Researcher: The target is an arsenate reductase family protein from Verrucomicrobiota.

Target sequence: MPILYAYKNCDTCRKAAKWLKENQIPHETKAIRETPPSVAELEAALRANGGDLRKLFNTSGGDYRELGIKDRLPGMTEAEALDLLSQNGNLVKRPFLIGDGVALNGFSGAVWKDALG

Starting minibinder: NEEKLEEELKESFIRLIRIKFKLKEQKKYLKDLKEELKDLKKQSSKSKKSIKRIDWLKYEIKDAKENIKEFKDNFQETEILFKKAFKLWIKLQ

Modelled complex:
Amino acid sequence: MPILYAYKNCDTCRKAAKWLKENQIPHETKAIRETPPSVAELEAALRANGGDLRKLFNTSGGDYRELGIKDRLPGMTEAEALDLLSQNGNLVKRPFLIGDGVALNGFSGAVWKDALG
Amino acid sequence: NEEKLEEELKESFIRLIRIKFKLKEQKKYLKDLKEELKDLKKQSSKSKKSIKRIDWLKYEIKDAKENIKEFKDNFQETEILFKKAFKLWIKLQ
Repeated sequence: MPILYAYKNCDTCRKAAKWLKENQIPHETKAIRETPPSVAELEAALRANGGDLRKLFNTSGGDYRELGIKDRLPGMTEAEALDLLSQNGNLVKRPFLIGDGVALNGFSGAVWKDALG
Repeated sequence: NEEKLEEELKESFIRLIRIKFKLKEQKKYLKDLKEELKDLKKQSSKSKKSIKRIDWLKYEIKDAKENIKEFKDNFQETEILFKKAFKLWIKLQ
């Protein structure tokens, strides 16, 4: 059963949760700010997207800008970036759906239907 | 019932304000990215490091535009819900 990492005040997360219920897809939900994804879960997502670290990051968030991730990320190793994400759930691109062969960052009805439908 | 409508109005209003604030921040960030890209392109000599930075900024700019579109879509959807709840609430007054 996949885990949906989400944030209560994220409108896209609300859309994703609604979509999962409407399509009767069983899942657990974790609050991404309190329980960030593990390094292992993030690594699986990185592999699924072809190694693009940028896609794992919440680039629209205040923490991304305030911590200067745009300027730091080109110089980070994969291990450093994944560790950073696992320590600060606000930096993780959400909603994040992971488990049972699924690894999705951000919500798209078309993408989620292809992966789950 | 009127109490549920009032909660829906309160929550959707807070969401609209939050999204509007996020839009303003993301638009400012996009502007800053475009200014940095413009400055780098004006350099008379471009190193391998500067070329990599330009490519990175182009990706960041595209991503920021996508974030803005997402926020705009979420704002429009929430605005529809707010207006619908407000019309129903007014009828109960």

Modeller: Every structure and binding outcome here is computed, and none is measured.

Researcher: Take aspartate in place of the binder's Glu25, in helix 1, and serine in place of Glu70, in helix 2. Glu25 forms a salt bridge with target Arg65, and Glu70 hydrogen-bonds to target Thr12.

Modeller: Predicted affinity is far lower. Asp25 keeps the bridge, but Ser70 hardly reaches Thr12, and binder Asn74 also loses its bond there. Loosening around Thr12 may be the cost.

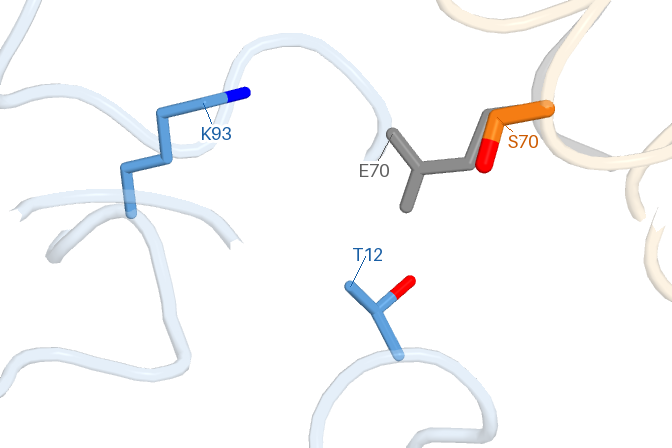
Serine in place of Glu70 near target Thr12 and Lys93, with the old side chain gray, the new one orange and target residues blue. In every panel, a dashed line is a polar contact in that particular model; the description keeps to bonds found in a majority of the models.

Researcher: What about phenylalanine in place of Trp56 and glutamine in place of Asp63, both in helix 2? Trp56 rests against target Arg54, Leu73 and Pro74 and hydrogen-bonds to Lys70's backbone. Asp63 bonds to target Thr59.

Modeller: This ranks lower. Phe56 retains only Arg54 and Pro74, being smaller and lacking a hydrogen-bond donor, while Gln63 just grazes Thr59. Either loss could matter.

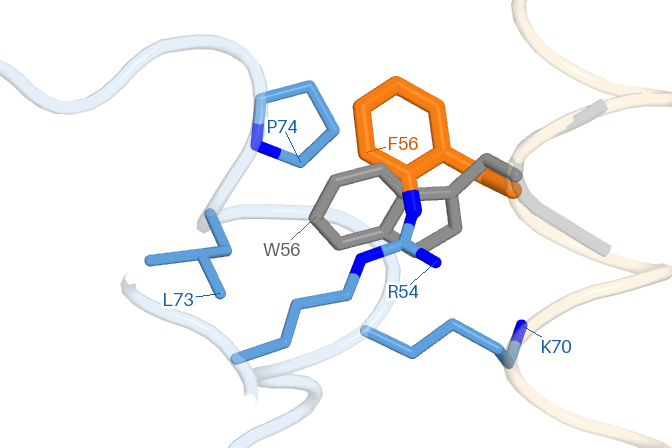
Phenylalanine in place of Trp56, with target Arg54, Lys70, Leu73 and Pro74.

Researcher: And threonine in place of Glu25, with arginine in place of Glu60? Besides Glu25's bridge, this involves helix 2's Glu60, which hydrogen-bonds to target Tyr64 and touches Lys70.

Modeller: Predicted binding is sharply reduced, with no reliable placement of the binder. Removing two acids and adding a base probably suits this positively charged patch poorly.

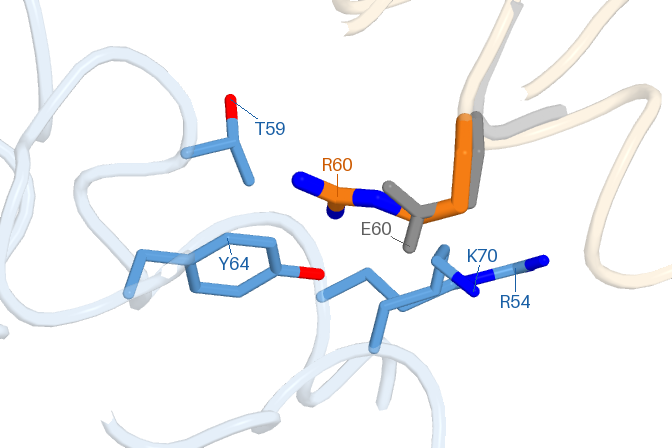
Arginine in place of Glu60, overlaid on the earlier pose, with target Arg54, Thr59, Tyr64 and Lys70.

Researcher: Does isoleucine in place of Leu33 matter? That helix 1 leucine leans on target Lys70.

Modeller: It is predicted to diminish binding. Ile33 still touches Lys70, but binder Glu36 loses its salt bridge to that lysine. Branching nearer the backbone may shift the local fit.

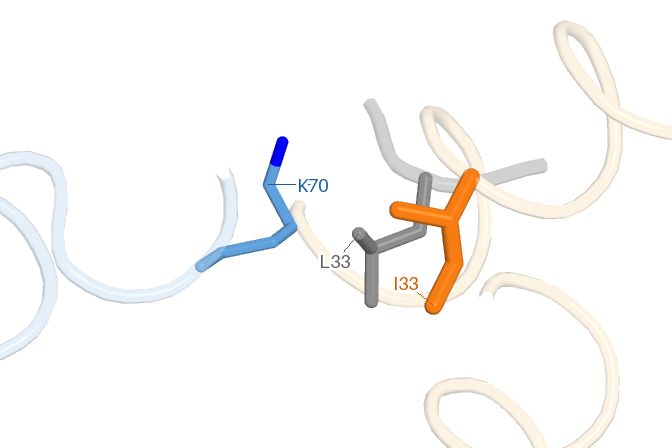
Isoleucine in place of Leu33, with target Lys70.

Researcher: Next is threonine in place of Ile51 and glutamate in place of Leu81. Neither helix 2 residue has a steady target contact.

Modeller: Predicted binding is improved, and both edits carry forward in the best design so far. Thr51 stays clear of the target, while Glu81 forms a salt bridge with target Arg14. That pairing is a plausible reason, though neither edit appears alone.

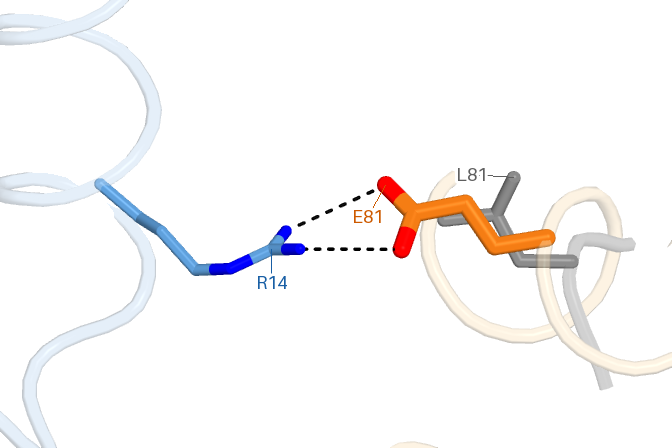
Glutamate in place of Leu81, with target Arg14.

Researcher: In helix 1, consider aspartate in place of Arg15 and serine in place of Gln26. Arg15 pairs with target Asp11 and lies against Arg14 despite their like charges. Gln26 touches target Ser60.

Modeller: The design ranks far below the best design so far. Asp15 bridges to Arg14 but also sits against negatively charged Asp11, and Ser26 leaves Ser60. Binder Glu25 loses its Arg65 bridge too. New contacts elsewhere apparently cannot compensate.

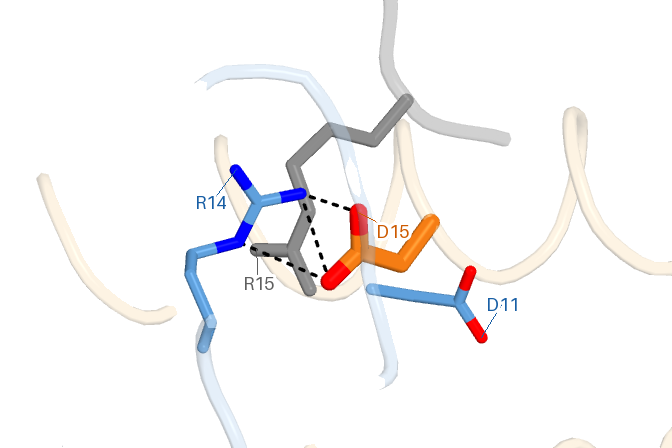
Aspartate in place of Arg15, with target Asp11 and Arg14.

Researcher: How about glutamine in place of Glu60 and lysine in place of Asn74? Glu60 meets target Tyr64 and Lys70. Asn74, in helix 2, touches target Asp11 and hydrogen-bonds to Thr12 and Lys15.

Modeller: Expect much lower affinity. The binder's position becomes uncertain. A lysine facing target Lys15 could be repelled, but the edits cannot be separated.

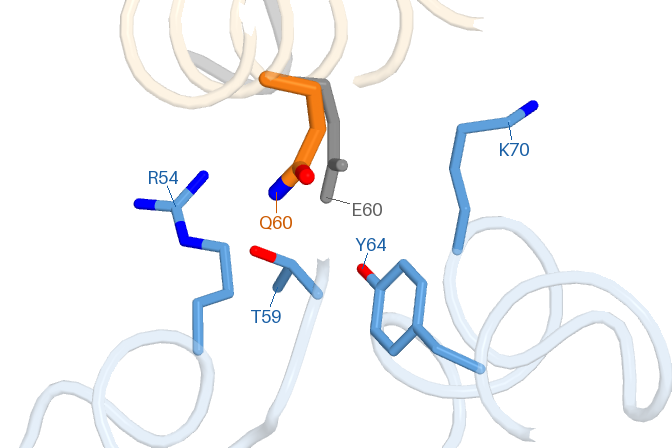
Glutamine in place of Glu60, overlaid on the earlier pose, with target Arg54, Thr59, Tyr64 and Lys70.

Researcher: Now take lysine in place of Arg18 and leucine in place of Glu77. Arg18, in helix 1, hydrogen-bonds to target Asn9's backbone. Glu77, in helix 2, pairs with target Lys15.

Modeller: Predicted affinity drops steeply. Lys18 makes no lasting contact, and Leu77 touches Lys15 without an opposing charge. Those two lost polar links seem to outweigh a new bridge from binder Glu60 to target Arg54.

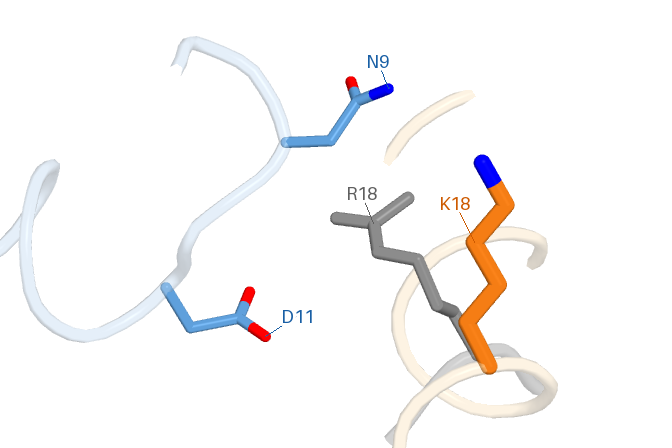
Lysine in place of Arg18, with target Asn9 and Asp11.

Researcher: What of asparagine in place of Arg15, the partner of target Asp11, and aspartate in place of Trp56, which covers target Leu73 and Pro74?

Modeller: They rank far lower together, and no dependable complex emerges. Asparagine cannot form a salt bridge, and aspartate is presumably a poor cover for a hydrophobic patch.

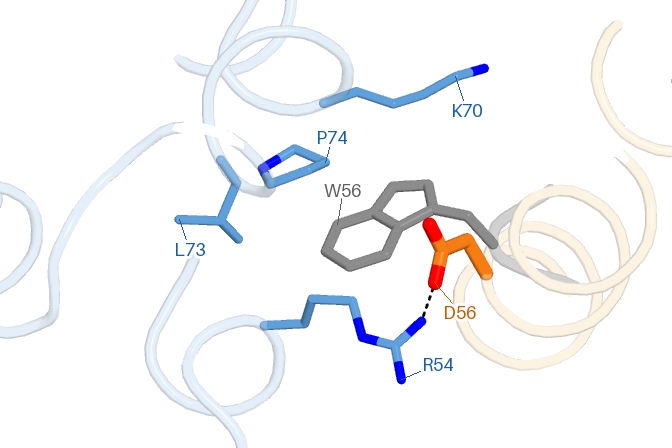
Aspartate in place of Trp56, with target Arg54, Lys70, Leu73 and Pro74.

Researcher: Then comes glutamine in place of Asn67. This helix 2 asparagine hydrogen-bonds to target Thr59 and touches Ser60.

Modeller: That is expected to reduce affinity greatly. Gln67 only brushes Thr59, Ser60 and Lys93, and target Arg65 trades binder Glu25's bridge for a hydrogen bond from Gln26. One extra carbon seems to put the amide out of register.

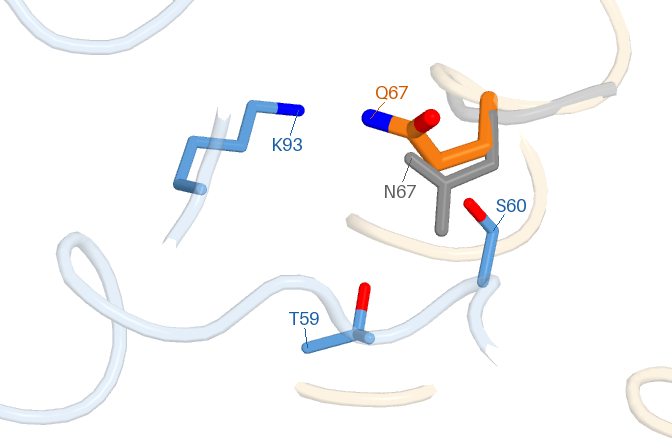
Glutamine in place of Asn67, with target Thr59, Ser60 and Lys93.

Researcher: Suppose lysine goes in place of Arg15 and methionine in place of Gln26, at the contacts with target Asp11 and Ser60?

Modeller: Predicted binding is heavily reduced, and the docking is uncertain. Lysine keeps the charge but lacks arginine's flat, multi-donor tip, while methionine removes an amide. Either might be responsible.

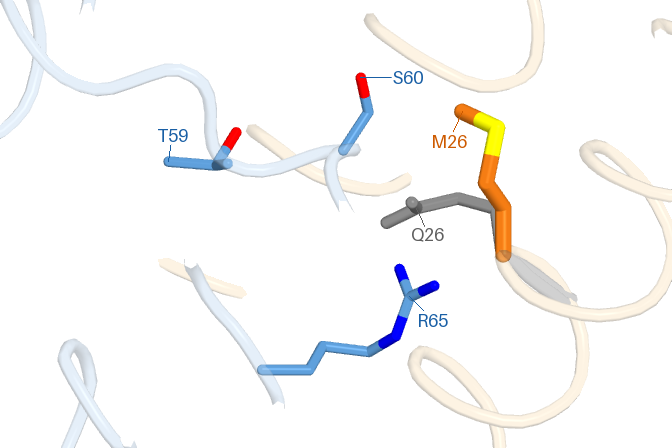
Methionine in place of Gln26, overlaid on the earlier pose, with target Thr59, Ser60 and Arg65.

Researcher: And glutamate in place of Arg15 alone, beside target Asp11 and Arg14?

Modeller: It ranks far lower, again without a trustworthy pose. Arginine's pairing with Asp11 and packing against Arg14 probably outweigh the repulsion from Arg14, which fits all four replacements here.

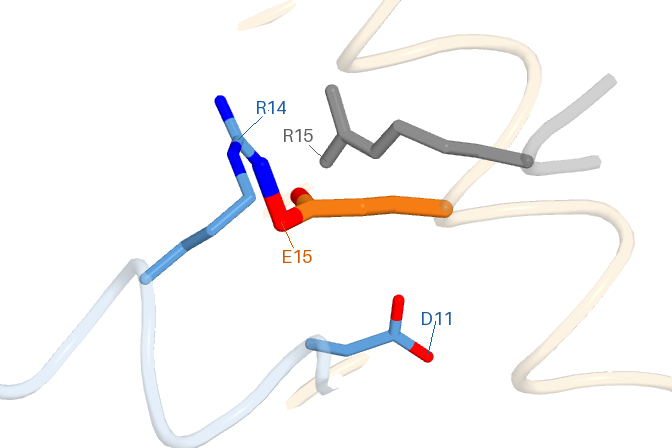
Glutamate in place of Arg15, with target Asp11 and Arg14.

Researcher: What about asparagine in place of Gln26, which touches target Ser60, and valine in place of Glu60, which bonds to target Tyr64?

Modeller: The pair is predicted to boost binding and joins the best design so far. Asn26 adds a hydrogen bond to Ser60's backbone, while Val60 gives up Tyr64 and scarcely meets target Lys70. The shorter amide may fit better, though valine could also contribute. The Tyr64 bond appears dispensable.

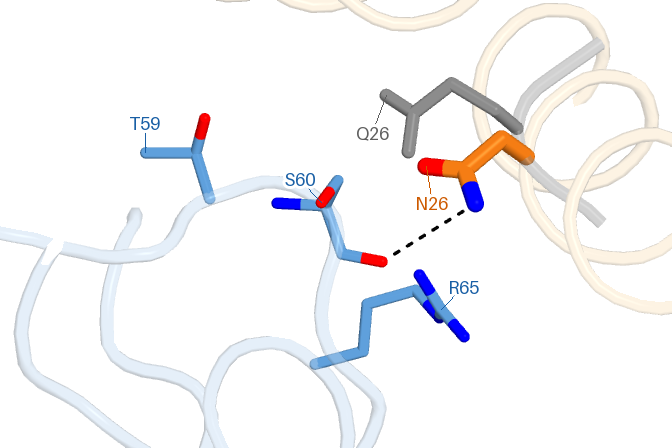
Asparagine in place of Gln26, with target Thr59, Ser60 and Arg65.

Researcher: In helix 2, take arginine in place of Tyr59 and glutamine in place of Glu77. Tyr59 lies against target Arg54, and Glu77 pairs with target Lys15.

Modeller: Predicted affinity is much lower, and the binder's placement is unresolved. Arginine facing arginine and the loss of an acid are both plausible causes.

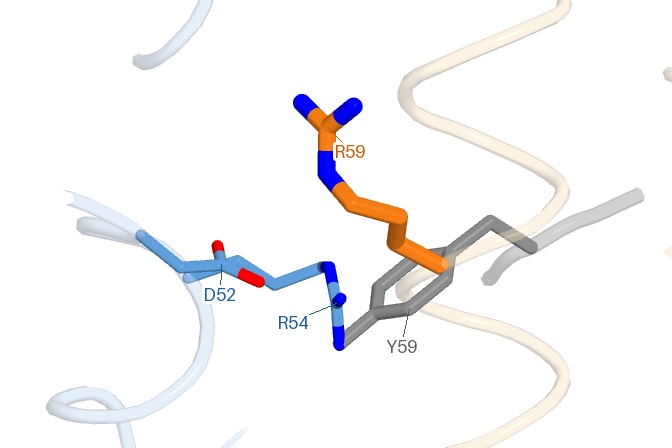
Arginine in place of Tyr59, with target Asp52 and Arg54.

Researcher: How do glutamate in place of Arg18 and asparagine in place of Glu77 fare? The originals hold target Asn9 and Lys15.

Modeller: They rank lower. Glu18 still hydrogen-bonds to Asn9, but Asn77 hardly reaches Lys15, and binder Glu70 loses a bridge to target Lys93. Weaker charge pairing may explain it.

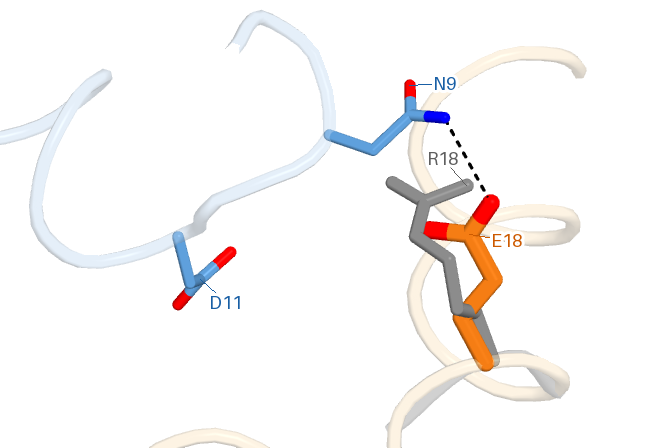
Glutamate in place of Arg18, with target Asn9 and Asp11.

Researcher: Consider lysine in place of Glu77 and glutamine in place of Glu81, the acids paired with target Lys15 and Arg14.

Modeller: Predicted binding is greatly reduced, with no convincing arrangement of the complex. Two basic target residues would lose their partners and face an added positive charge, a likely mismatch.

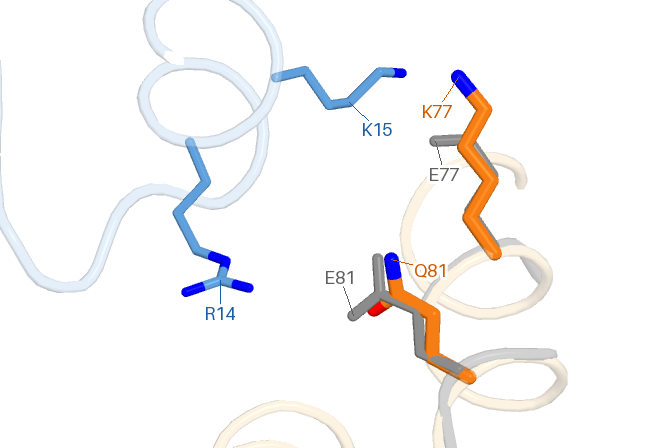
Lysine in place of Glu77 and glutamine in place of Glu81, overlaid on the earlier pose, with target Arg14 and Lys15.

Researcher: And valine in place of Phe71, with isoleucine in place of Thr78? In helix 2, Phe71 touches target Ser60 and Thr78 grazes target Asp11.

Modeller: Predicted binding is essentially unchanged, so neither is kept. Val71 leaves the target, and Ile78 still only grazes Asp11. Binder Lys22 gains a hydrogen bond to Ser60, perhaps offsetting losses here and elsewhere.

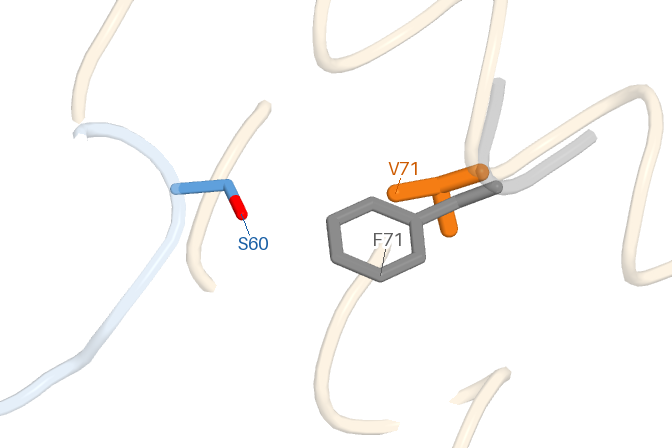
Valine in place of Phe71, with target Ser60.

Researcher: What does leucine in place of Tyr59 do, against target Arg54?

Modeller: It is expected to enhance affinity and enters the best design so far. Leu59 keeps the contact, while binder Asp63 switches from target Thr59 to a salt bridge with Arg54. The smaller side chain may make room for that pairing.

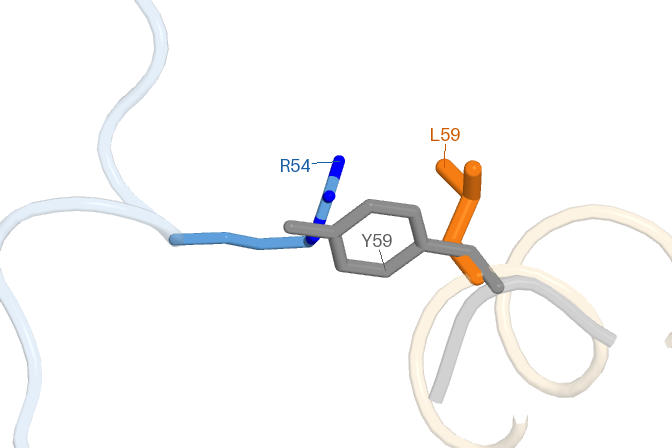
Leucine in place of Tyr59, with target Arg54.

Researcher: Take aspartate in place of Asn26, which bonds to target Ser60's backbone, and asparagine in place of Asp63, which pairs with target Arg54.

Modeller: This ranks much lower, and the binder docks differently. Asp26 skims target Gln87, while Asn63 bonds to the target's Asp63 and Asn88 and touches Leu67. Losing an amide donor and a charge pair may undo the original arrangement.

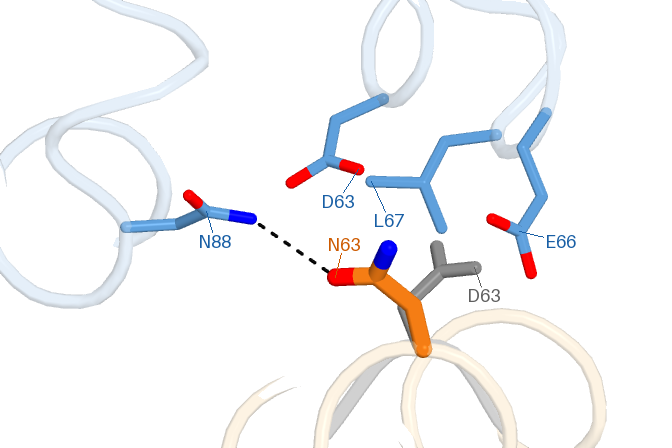
Asparagine in place of binder Asp63, with the old binder overlaid on the new pose, near target Asp63, Glu66, Leu67 and Asn88.

Researcher: Which design is best overall?

Modeller: The one carrying Asn26, Thr51, Leu59, Val60 and Glu81. It ranks far higher than the start and has a confidently predicted interface, although Glu81's bridge is not among its listed contacts.

Final sequence: NEEKLEEELKESFIRLIRIKFKLKENKKYLKDLKEELKDLKKQSSKSKKSTKRIDWLKLVIKDAKENIKEFKDNFQETEIEFKKAFKLWIKLQ

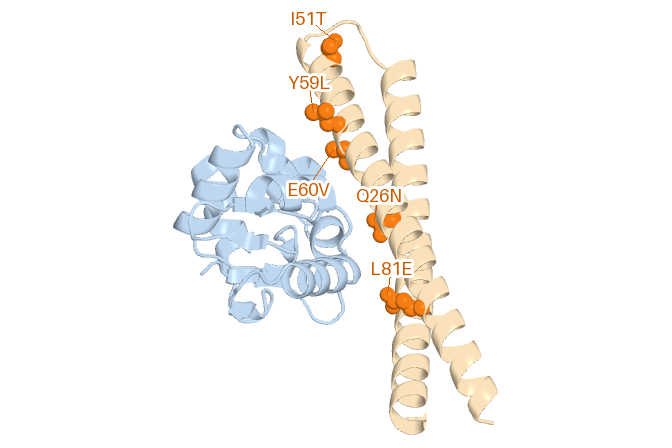
The final complex, with the target pale blue, the binder pale orange and side chains that differ from the start as orange spheres.

Researcher: What does this target want from a binder?

Modeller: The predictions favor acids facing its basic residues: binder Glu25 to Arg65, Glu36 to Lys70, Asp63 to Arg54, Glu70 to Lys93 and Glu77 to Lys15. Its Asp11 and Asn9 suit arginines at binder positions 15 and 18. Short amides fit at binder 26 and 67, against the target's Thr59–Ser60 loop, and at 74, beside Thr12. For packing, the predictions favor Trp56 over the target's Leu73 and Pro74, Leu59 against its Arg54 and Leu33 against its Lys70.

They argue against replacing Arg15, lengthening Asn67 or putting isoleucine at 33. From paired edits, and so less certainly, they also discourage shrinking Trp56, removing Glu77's charge or adding positive charges at binder 59, 60, 74 or 77.